The target is the T9SS type A sorting domain-containing protein from Hymenobacter cellulosilyticus.

Target sequence: MGRFTLHLADAAPRTGLRLSLLDATGRTVYAQALAPTSTQVPVVVGPQPAGLYLLRLEGPNGFLATQRLVLQ

Starting antibody Fv, numbered sequentially along each chain: VH: EVQLVESGGGLVQPGGSLRLSCVASGFTFSSYAMNWVRQAPGKGLEWLSYIRSSGSTIYYADSVKGRFTISRDNAKNSMYLQMNSLRAEDTAVYYCVRGTADSGDIDLSLNSPSWGQGTLVTVSS VL: DIVMTQSPLSLPVTPGEPASISCRSSQSLQMFGMNLLDWYLQKPGQSPQLLIYLASNRFSGVPDRFSGSGSGTDFTLKISRVEAEDVGVYYCMQDIRHLTFGQGTRLEIK

In silico complex, binder last:
């Protein structure tokens, strides 16, 4: 089980956001539409194998933010 | 805003010791692995050491292994590099660099710097 | 370790002309269905600053005259029209395990 809080830029979009967690092969193992009311967004992801993942946050007008994440 | 500030650089004689500090702000320091990177005058960037967010896993470049010790104090949002048995070739600007996140508080701003400004270490007699 | 090899190492350019820098890695940088290759510019007297991430995405505030391309082991940074403020050393970097850097490409105005 992965529990984390996302910290977004003040100027980040607040609508049209999609969060994905990708495994090493590029497969989406978690996805969630987001409509945050603040720059801090709590997220809970179900059990995943230990390893390296990519969090990807996509939004309107080509907005893209990523973070490499070690789960364990 | 993410900030990393190095300190502790200075002039030291060969064979001497120096301790560098890196103070982090603007993100949850305890969620991130950290790195030390250096750059000798007129040369390229050289990775030196890595420490996991918990401090449980540490790696060193061969050039500093046995002489340098990386550590961190998550309560103080700080990372350190203890440098012993210094040589002239250790003269460089030393940078702290934010690495990969573990789970916890994750910074997705991407508009914030992940490198410090650097601190100069000069090793000469 | 993943070895990063840049060419050229020295790049004198006439202002207003294009510039191209190549980076080759010893192992594929493809992971997560993406290319985990970043480009940095170090201007004189400054720390390195991010230009391009994930091979082709411009960092916030980076002019659109900068573009990145490539996949796997072969990557290219292009500047469509070089300006005086573009002077500095360009590095490719990967962080799949621990940071490794290309040797740097020094861009100068001739």
């Amino acid at each position: 089980m992965g529990r984390f809080t996302l910290h977004l830029a003040d100027a980040a979009p607040r609508t049209g956001l999609r969060l994905s967690l990708l495994d090493a092969t590029g497969r989406t193992v978690y996805a969630q539409a987001l409509a945050p009311t603040s720059t801090q967004v709590p997220v809970v992801v179900g059990p995943q194998p230990a390893g390296l993942y990519l969090l990807r946050l996509e939004g309107p007008n080509g907005f893209l933010a990523t973070q490499r994440l070690v789960l364990q | 805003e993410v900030q990393l500030v190095e300190s502790g650089g200075g002039l030291v004689q060969p064979g001497g010791s120096l301790r560098l500090s890196c103070v982090a702000s603007g993100f949850t320091f305890s969620s991130y692995a950290m790195n030390w990177v250096r750059q000798a005058p007129g040369k390229g960037l050289e990775w030196l050491s890595y420490i996991r967010s918990s401090g449980s896993t540490i790696y060193y470049a061969d050039s500093v292994k046995g002489r340098f010790t990386i550590s961190r104090d998550n309560a103080k949002n700080s990372m350190y590099l203890q440098m012993n048995s210094l040589r002239a070739e250790d003269t460089a600007v030393y940078y702290c660099v934010r690495g990969t996140a573990d789970s916890g508080d994750i910074d997705l701003s991407l508009n914030s710097p992940s490198w410090g400004q650097g601190t100069l270490v000069t090793v000469s007699s | 370790d993943i070895v990063m090899t840049q060419s050229p190492l020295s790049l004198p350019v006439t202002p207003g002309e294009p510039a191209s820098i190549s980076c080759r890695s010893s192992q594929s940088l493809q992971m997560f269905g993406m290319n985990l290759l970043d480009w940095y510019l170090q201007k004189p007297g400054q720390s390195p600053q991010l230009l391009i991430y994930l091979a082709s995405n411009r960092f916030s505030g980076v002019p659109d005259r900068f573009s990145g391309s490539g996949s796997g082991t072969d990557f290219t940074l292009k500047i469509s029209r070089v300006e005086a403020e573009d002077v500095g050393v360009y590095y490719c970097m990967q962080d799949i395990r621990h940071l490794t850097f290309g040797q740097g490409t020094r861009l100068e105005i001739k």

All structures and binding effects described here are predicted by computation rather than measured in a laboratory.

Heavy p.Ser103Gly + light p.Asp95Trp is predicted to improve binding. In light CDR3, Trp95 gives up the aspartate's salt bridge to target Arg68 but keeps the packing and backbone hydrogen bond, while heavy Thr100 gains a hydrogen bond to that arginine. Heavy position 103 is peripheral before and after. The tryptophan may offer a broader surface for the arginine, though neither replacement is tested alone. This variant becomes the current lead.

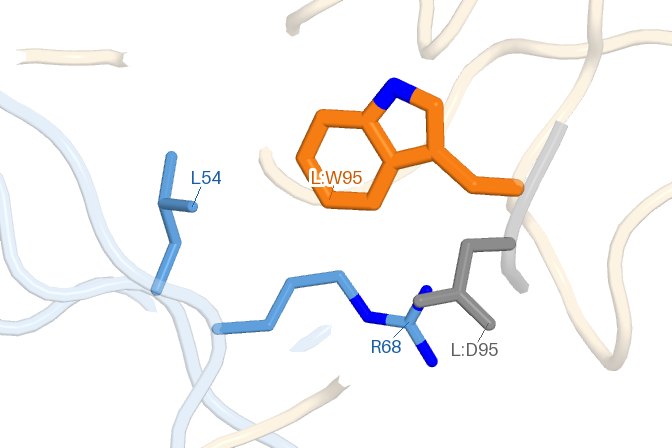
Light p.Asp95Trp beside target Leu54 and Arg68, with the old side chain gray, the new one orange and target residues blue. In every panel, a dashed line is a polar contact in that particular model; the text counts only contacts that most of the models share.

With heavy p.Tyr32Glu + heavy p.Asp102Ala + heavy p.Leu108Tyr, predicted affinity falls sharply. In the lead, heavy Tyr32 meets target Gln67, heavy Asp102 meets target Val70, and heavy Leu108 nestles between target strands against Leu6, Leu57 and Ala65. Tyrosine may be too bulky there, but the variant cannot be placed reliably on the target, so its contacts are unknown.

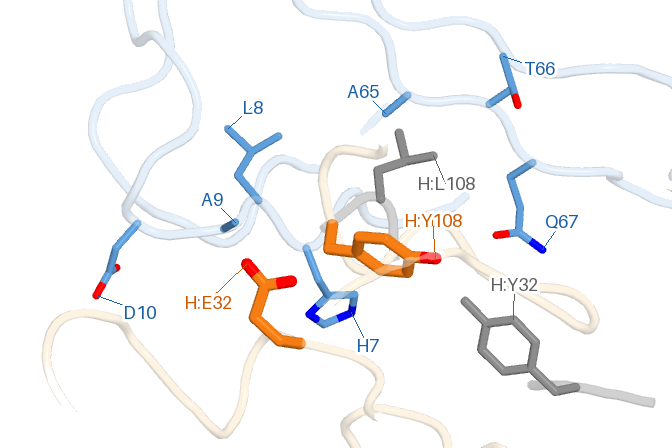
Heavy p.Leu108Tyr and heavy p.Tyr32Glu near target His7 to Asp10 and Ala65 to Gln67.

Light p.Leu36Asp + light p.Asn57Arg is predicted to boost binding greatly. In light CDR1, Leu36 has no consistent partner, whereas Asp36 forms a salt bridge with target Arg68, restoring the kind of pairing surrendered at light position 95. In light CDR2, Arg57 rests against target Leu64, which asparagine only grazes. The charge pair is a plausible cause, although the two effects are not separated. Both replacements enter the current lead.

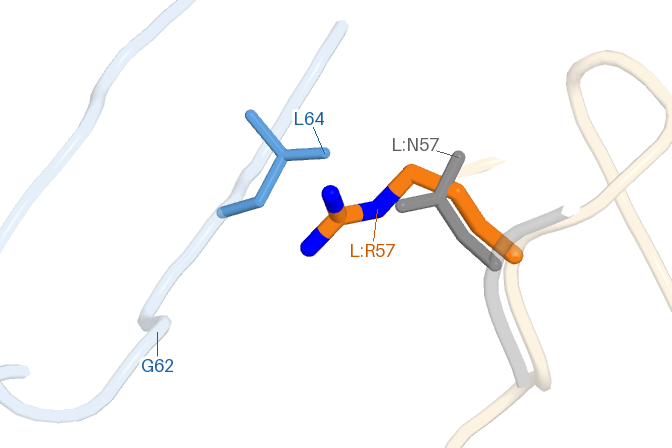
Light p.Asn57Arg beside target Gly62 and Leu64.

Heavy p.Thr100Pro + heavy p.Leu108Ile is predicted to impair binding severely. Both lie in heavy CDR3. Pro100 still meets target Arg68 and adds Val70, but Ile108 loses the leucine's contacts with target Leu6 and Ala65 to Gln67. Branching close to the backbone may fit less well, or the rigid proline may distort the loop.

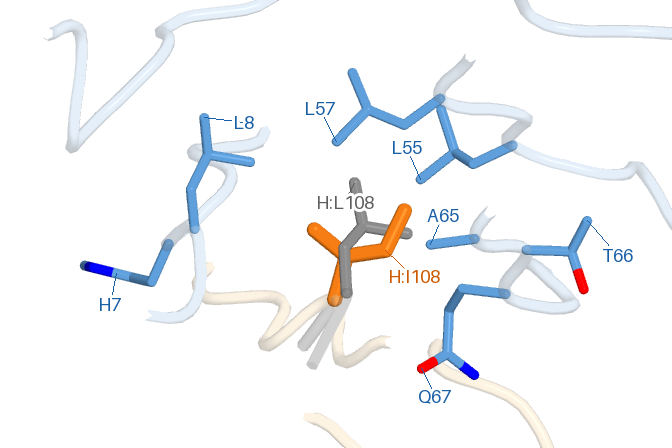
Heavy p.Leu108Ile among target His7, Leu8, Leu55, Leu57 and Ala65 to Gln67.

For heavy p.Thr100Asp + light p.Phe32Val, predicted affinity falls. Heavy Asp100 stays against target Arg68 without forming a salt bridge. In light CDR1, Val32 shifts toward target Leu22 and Gly26, losing the phenylalanine's contacts with target Leu52 and Tyr53 and its backbone hydrogen bond to target Ala24. Valine is probably too small to cover this hydrophobic patch.

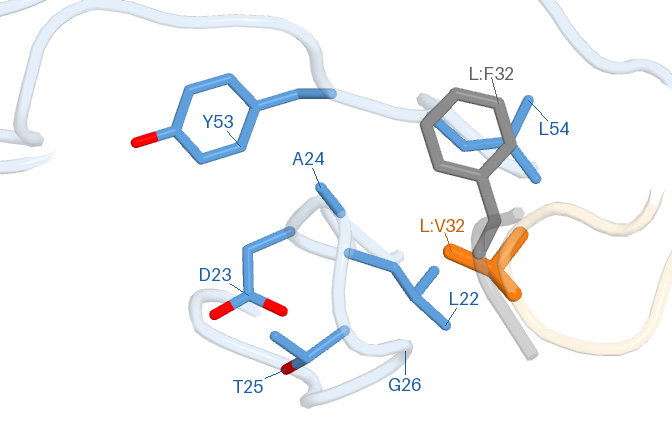
Light p.Phe32Val beside target Leu22 to Gly26, Tyr53 and Leu54.

Heavy p.Asp105Tyr + light p.Ile96Leu is predicted to diminish binding markedly. Heavy Tyr105 lies more fully against target Thr5 than the aspartate does, and light position 96 only brushes target Leu52 either way. Elsewhere, heavy Tyr32 loses its hydrogen bond to target Gln67 and light Tyr53 leaves target Leu64. The contacts at the replaced positions do not explain the drop.

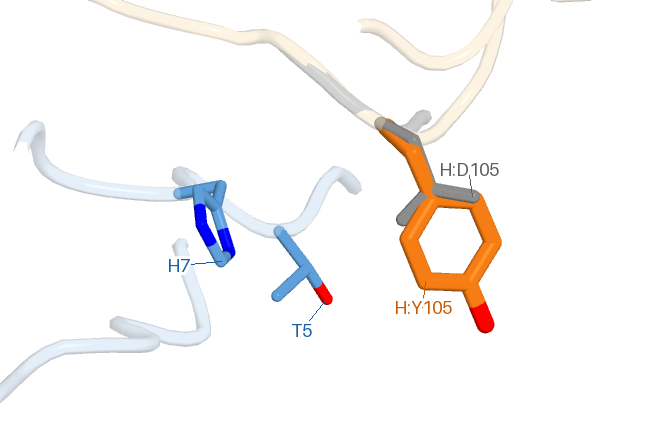
Heavy p.Asp105Tyr beside target Thr5 and His7.

Predicted affinity falls with heavy p.Ile106Val + heavy p.Leu108Ile + heavy p.Ser109Gly. Heavy Val106 keeps the isoleucine's partners, including target Phe4, Leu6, Leu55 and Leu69, and this time heavy Ile108 retains the leucine's. Heavy Gly109 loses the serine's contact with target Ala9, and heavy Tyr32 leaves target Gln67. Smaller side chains may fill the site less snugly, while glycine may loosen the loop.

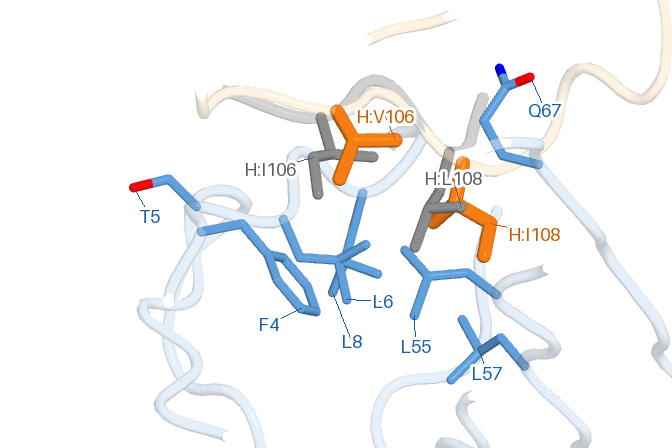
Heavy p.Leu108Ile and heavy p.Ile106Val among target Phe4 to Leu6, Leu8, Leu55, Leu57 and Gln67.

Heavy p.Arg98Thr + heavy p.Gly99Pro is predicted to impair binding substantially. These positions at the base of heavy CDR3 have little or no target contact before or after, yet heavy Leu108 pulls away from target Ala65 to Gln67. The effect may be indirect, with proline's restricted backbone or the missing arginine changing how the loop is held.

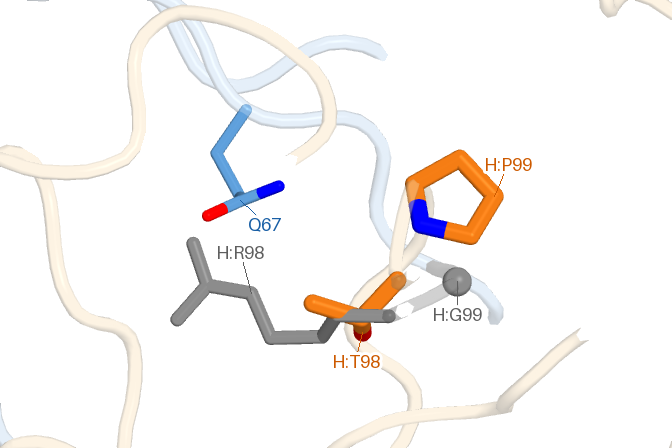
Heavy p.Gly99Pro and heavy p.Arg98Thr near target Gln67.

With heavy p.Leu108Phe + heavy p.Leu110Tyr, predicted affinity falls steeply. Heavy Phe108 keeps the backbone hydrogen bond to target His7 but trades target Leu6 and Leu8 for Leu55 and Arg56, and heavy Ser109 loses target Ala9. Heavy position 110 remains marginal. The ring may sit awkwardly in a space that suits leucine.

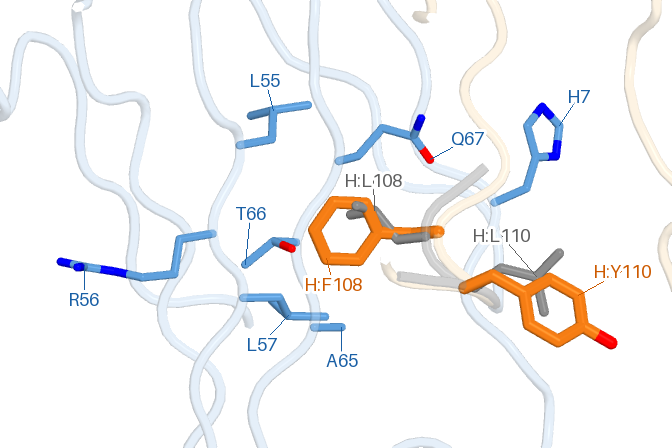
Heavy p.Leu108Phe and heavy p.Leu110Tyr near target His7, Leu55 to Leu57 and Ala65 to Gln67.

Heavy p.Tyr32Pro + heavy p.Ala101Leu + heavy p.Asp105Glu is predicted to diminish binding drastically. In the lead, heavy Tyr32 hydrogen-bonds to target Gln67, heavy Ala101 pairs backbone to backbone with target Arg68 and Val70, and heavy Asp105 is peripheral. Proline removes the hydroxyl and leucine could crowd the pairing, but no dependable model of the complex emerges to check either idea.

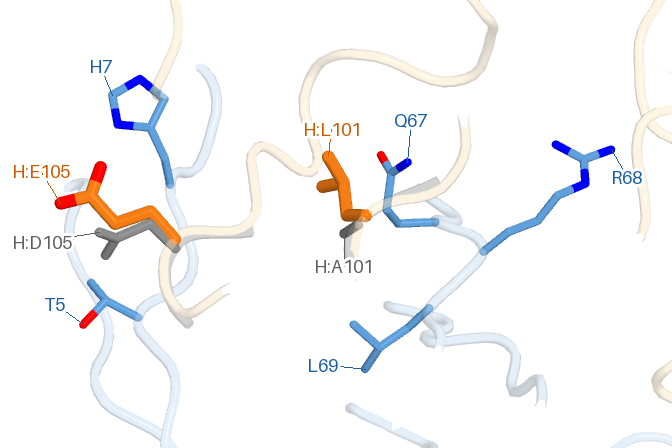
Heavy p.Ala101Leu and heavy p.Asp105Glu near target Thr5, His7 and Gln67 to Leu69.

Heavy p.Asp107Asn + light p.Phe32Arg is predicted to impair binding greatly. Heavy position 107 only skims target His7 and Gln67 in either form. Light Arg32 abandons target Ala24 and Leu52 to Leu54 for Leu22, Gly26 and Arg27, hydrogen-bonding to the backbone of target Gly26. As with valine, the likely cost is the loss of the ring from a hydrophobic surface.

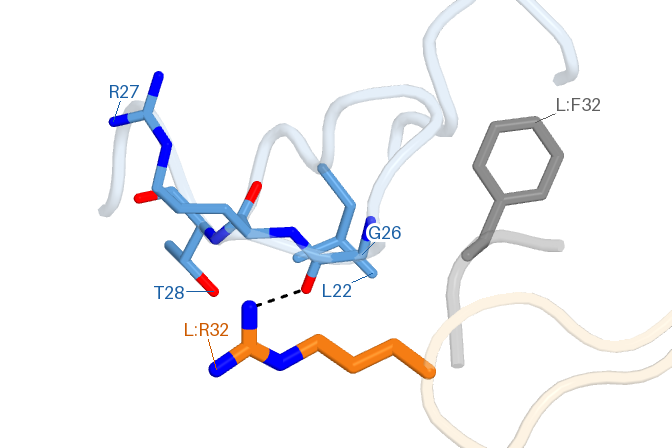
Light p.Phe32Arg near target Leu22 and Gly26 to Thr28, with the old binder laid onto the new pose.

Predicted affinity falls a long way with heavy p.Ile106Trp + light p.Tyr53Leu. Heavy Trp106 keeps target Phe4 and reaches Leu71, but loses Leu6, Leu55, Gln67, Leu69 and the backbone hydrogen bond to His7. Heavy Gly104 also unpairs from target Thr5, suggesting that the large ring pries the loop off the strand. In the light framework, Leu53 loses the tyrosine's contact with target Leu64.

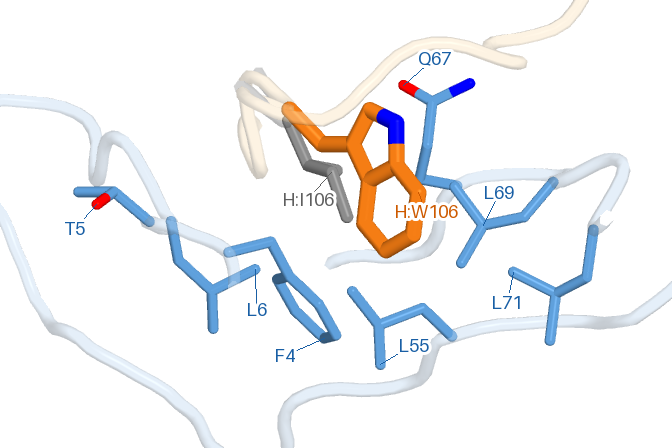
Heavy p.Ile106Trp among target Phe4 to Leu6, Leu55, Gln67, Leu69 and Leu71.

Heavy p.Leu108Phe + light p.Ile96Leu is predicted to diminish binding severely. Here heavy Phe108 keeps all the leucine's partners and adds target Leu19 and Leu55, but heavy Ser109 again loses target Ala9. Extra contacts need not mean a better fit. Light Leu96 still hardly reaches target Leu52, yet both variants carrying it fare much worse, so the ring cannot take sole blame.

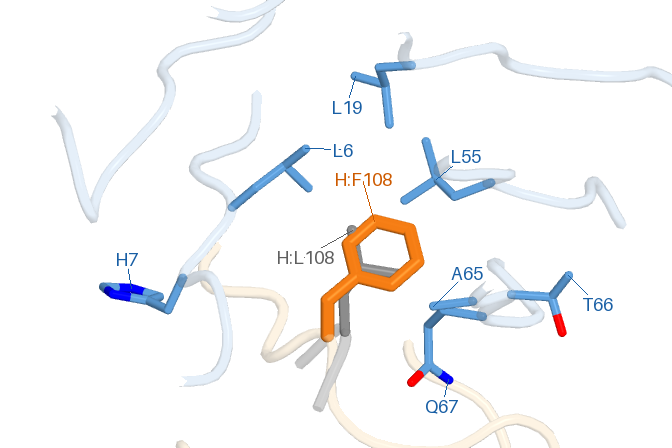
Heavy p.Leu108Phe among target Leu6, His7, Leu19, Leu55 and Ala65 to Gln67.

For heavy p.Ile106Phe + light p.Met34Gln, predicted affinity falls sharply. Heavy Phe106 keeps most of the isoleucine's packing but loses the backbone hydrogen bonds to target Thr5 and His7, and heavy Gly104 unpairs too. As with tryptophan, bulk appears to disrupt strand pairing. Light Gln34 exchanges the methionine's packing against target Leu54 and Arg56 for a hydrogen bond to the latter.

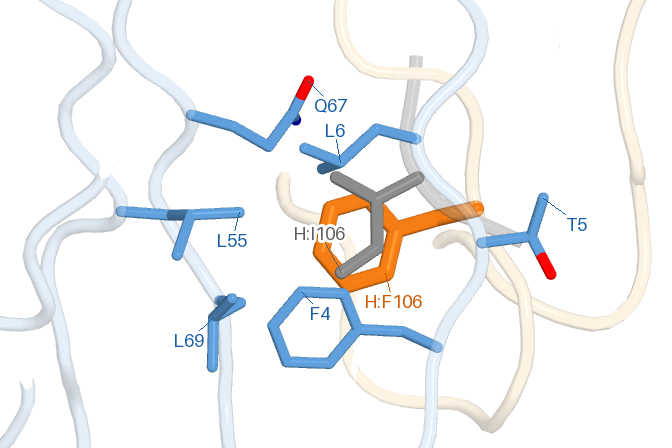
Heavy p.Ile106Phe among target Phe4 to Leu6, Leu55, Gln67 and Leu69.

Heavy p.Arg52Glu + heavy p.Gly99Tyr + light p.Arg57Glu is predicted to improve binding. In heavy CDR2, Glu52 hydrogen-bonds to target Gln72, which the arginine simply rests against. Heavy Tyr99 adds packing against target Arg68 and a backbone hydrogen bond to target Gln67, so this position can accept a large side chain. Light Glu57 still meets target Leu64, suggesting that this contact depends on length more than charge. The credit cannot be divided, and all three replacements join the current lead.

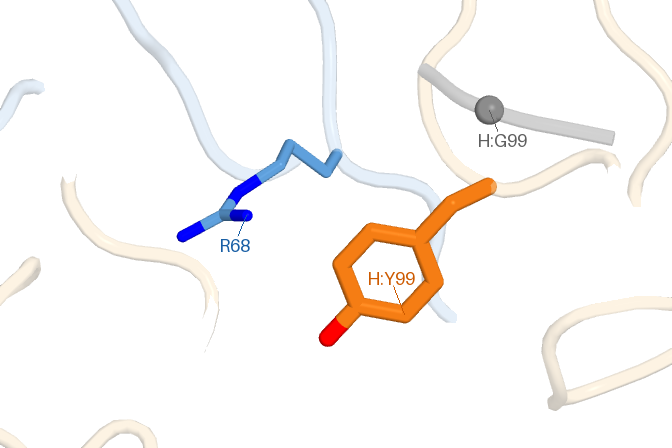
Heavy p.Gly99Tyr beside target Arg68.

That variant is the best overall, with a confidently modelled interface and predicted binding far better than at the start. It carries heavy p.Arg52Glu + heavy p.Gly99Tyr + heavy p.Ser103Gly + light p.Leu36Asp + light p.Asn57Glu + light p.Asp95Trp.

Final sequence: VH: EVQLVESGGGLVQPGGSLRLSCVASGFTFSSYAMNWVRQAPGKGLEWLSYIESSGSTIYYADSVKGRFTISRDNAKNSMYLQMNSLRAEDTAVYYCVRYTADGGDIDLSLNSPSWGQGTLVTVSS VL: DIVMTQSPLSLPVTPGEPASISCRSSQSLQMFGMNDLDWYLQKPGQSPQLLIYLASERFSGVPDRFSGSGSGTDFTLKISRVEAEDVGVYYCMQWIRHLTFGQGTRLEIK

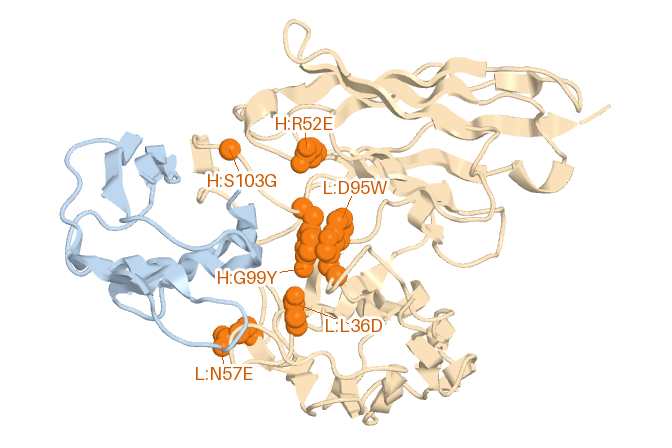
The whole final complex, with the target pale blue, the binder pale orange and side chains that differ from the start as orange spheres.

The predictions favor a heavy CDR3 that pairs its backbone with the target on both sides: heavy Gly104, Ile106, Leu108 and Ser109 with target Thr5 and His7, and a small heavy Ala101 with target Arg68 and Val70. Between those strands, medium aliphatic side chains do best, with isoleucine at heavy 106 and leucine at heavy 108. Light CDR1 appears to need Phe32 and Met34 over the patch around target Leu54.

Around this core, the predictions favor an acidic light Asp36 and an aromatic heavy Tyr99 at target Arg68, hydrogen bonds from heavy Tyr32 to target Gln67 and from heavy Glu52 to target Gln72, and light Tyr53 with a long side chain at light 57 against target Leu64. They disfavor aromatic rings at heavy 106 or 108, proline at heavy 32, 99 or 100, and small or charged substitutes for light Phe32. Because every variant combines replacements, these preferences are inferred from patterns rather than isolated effects.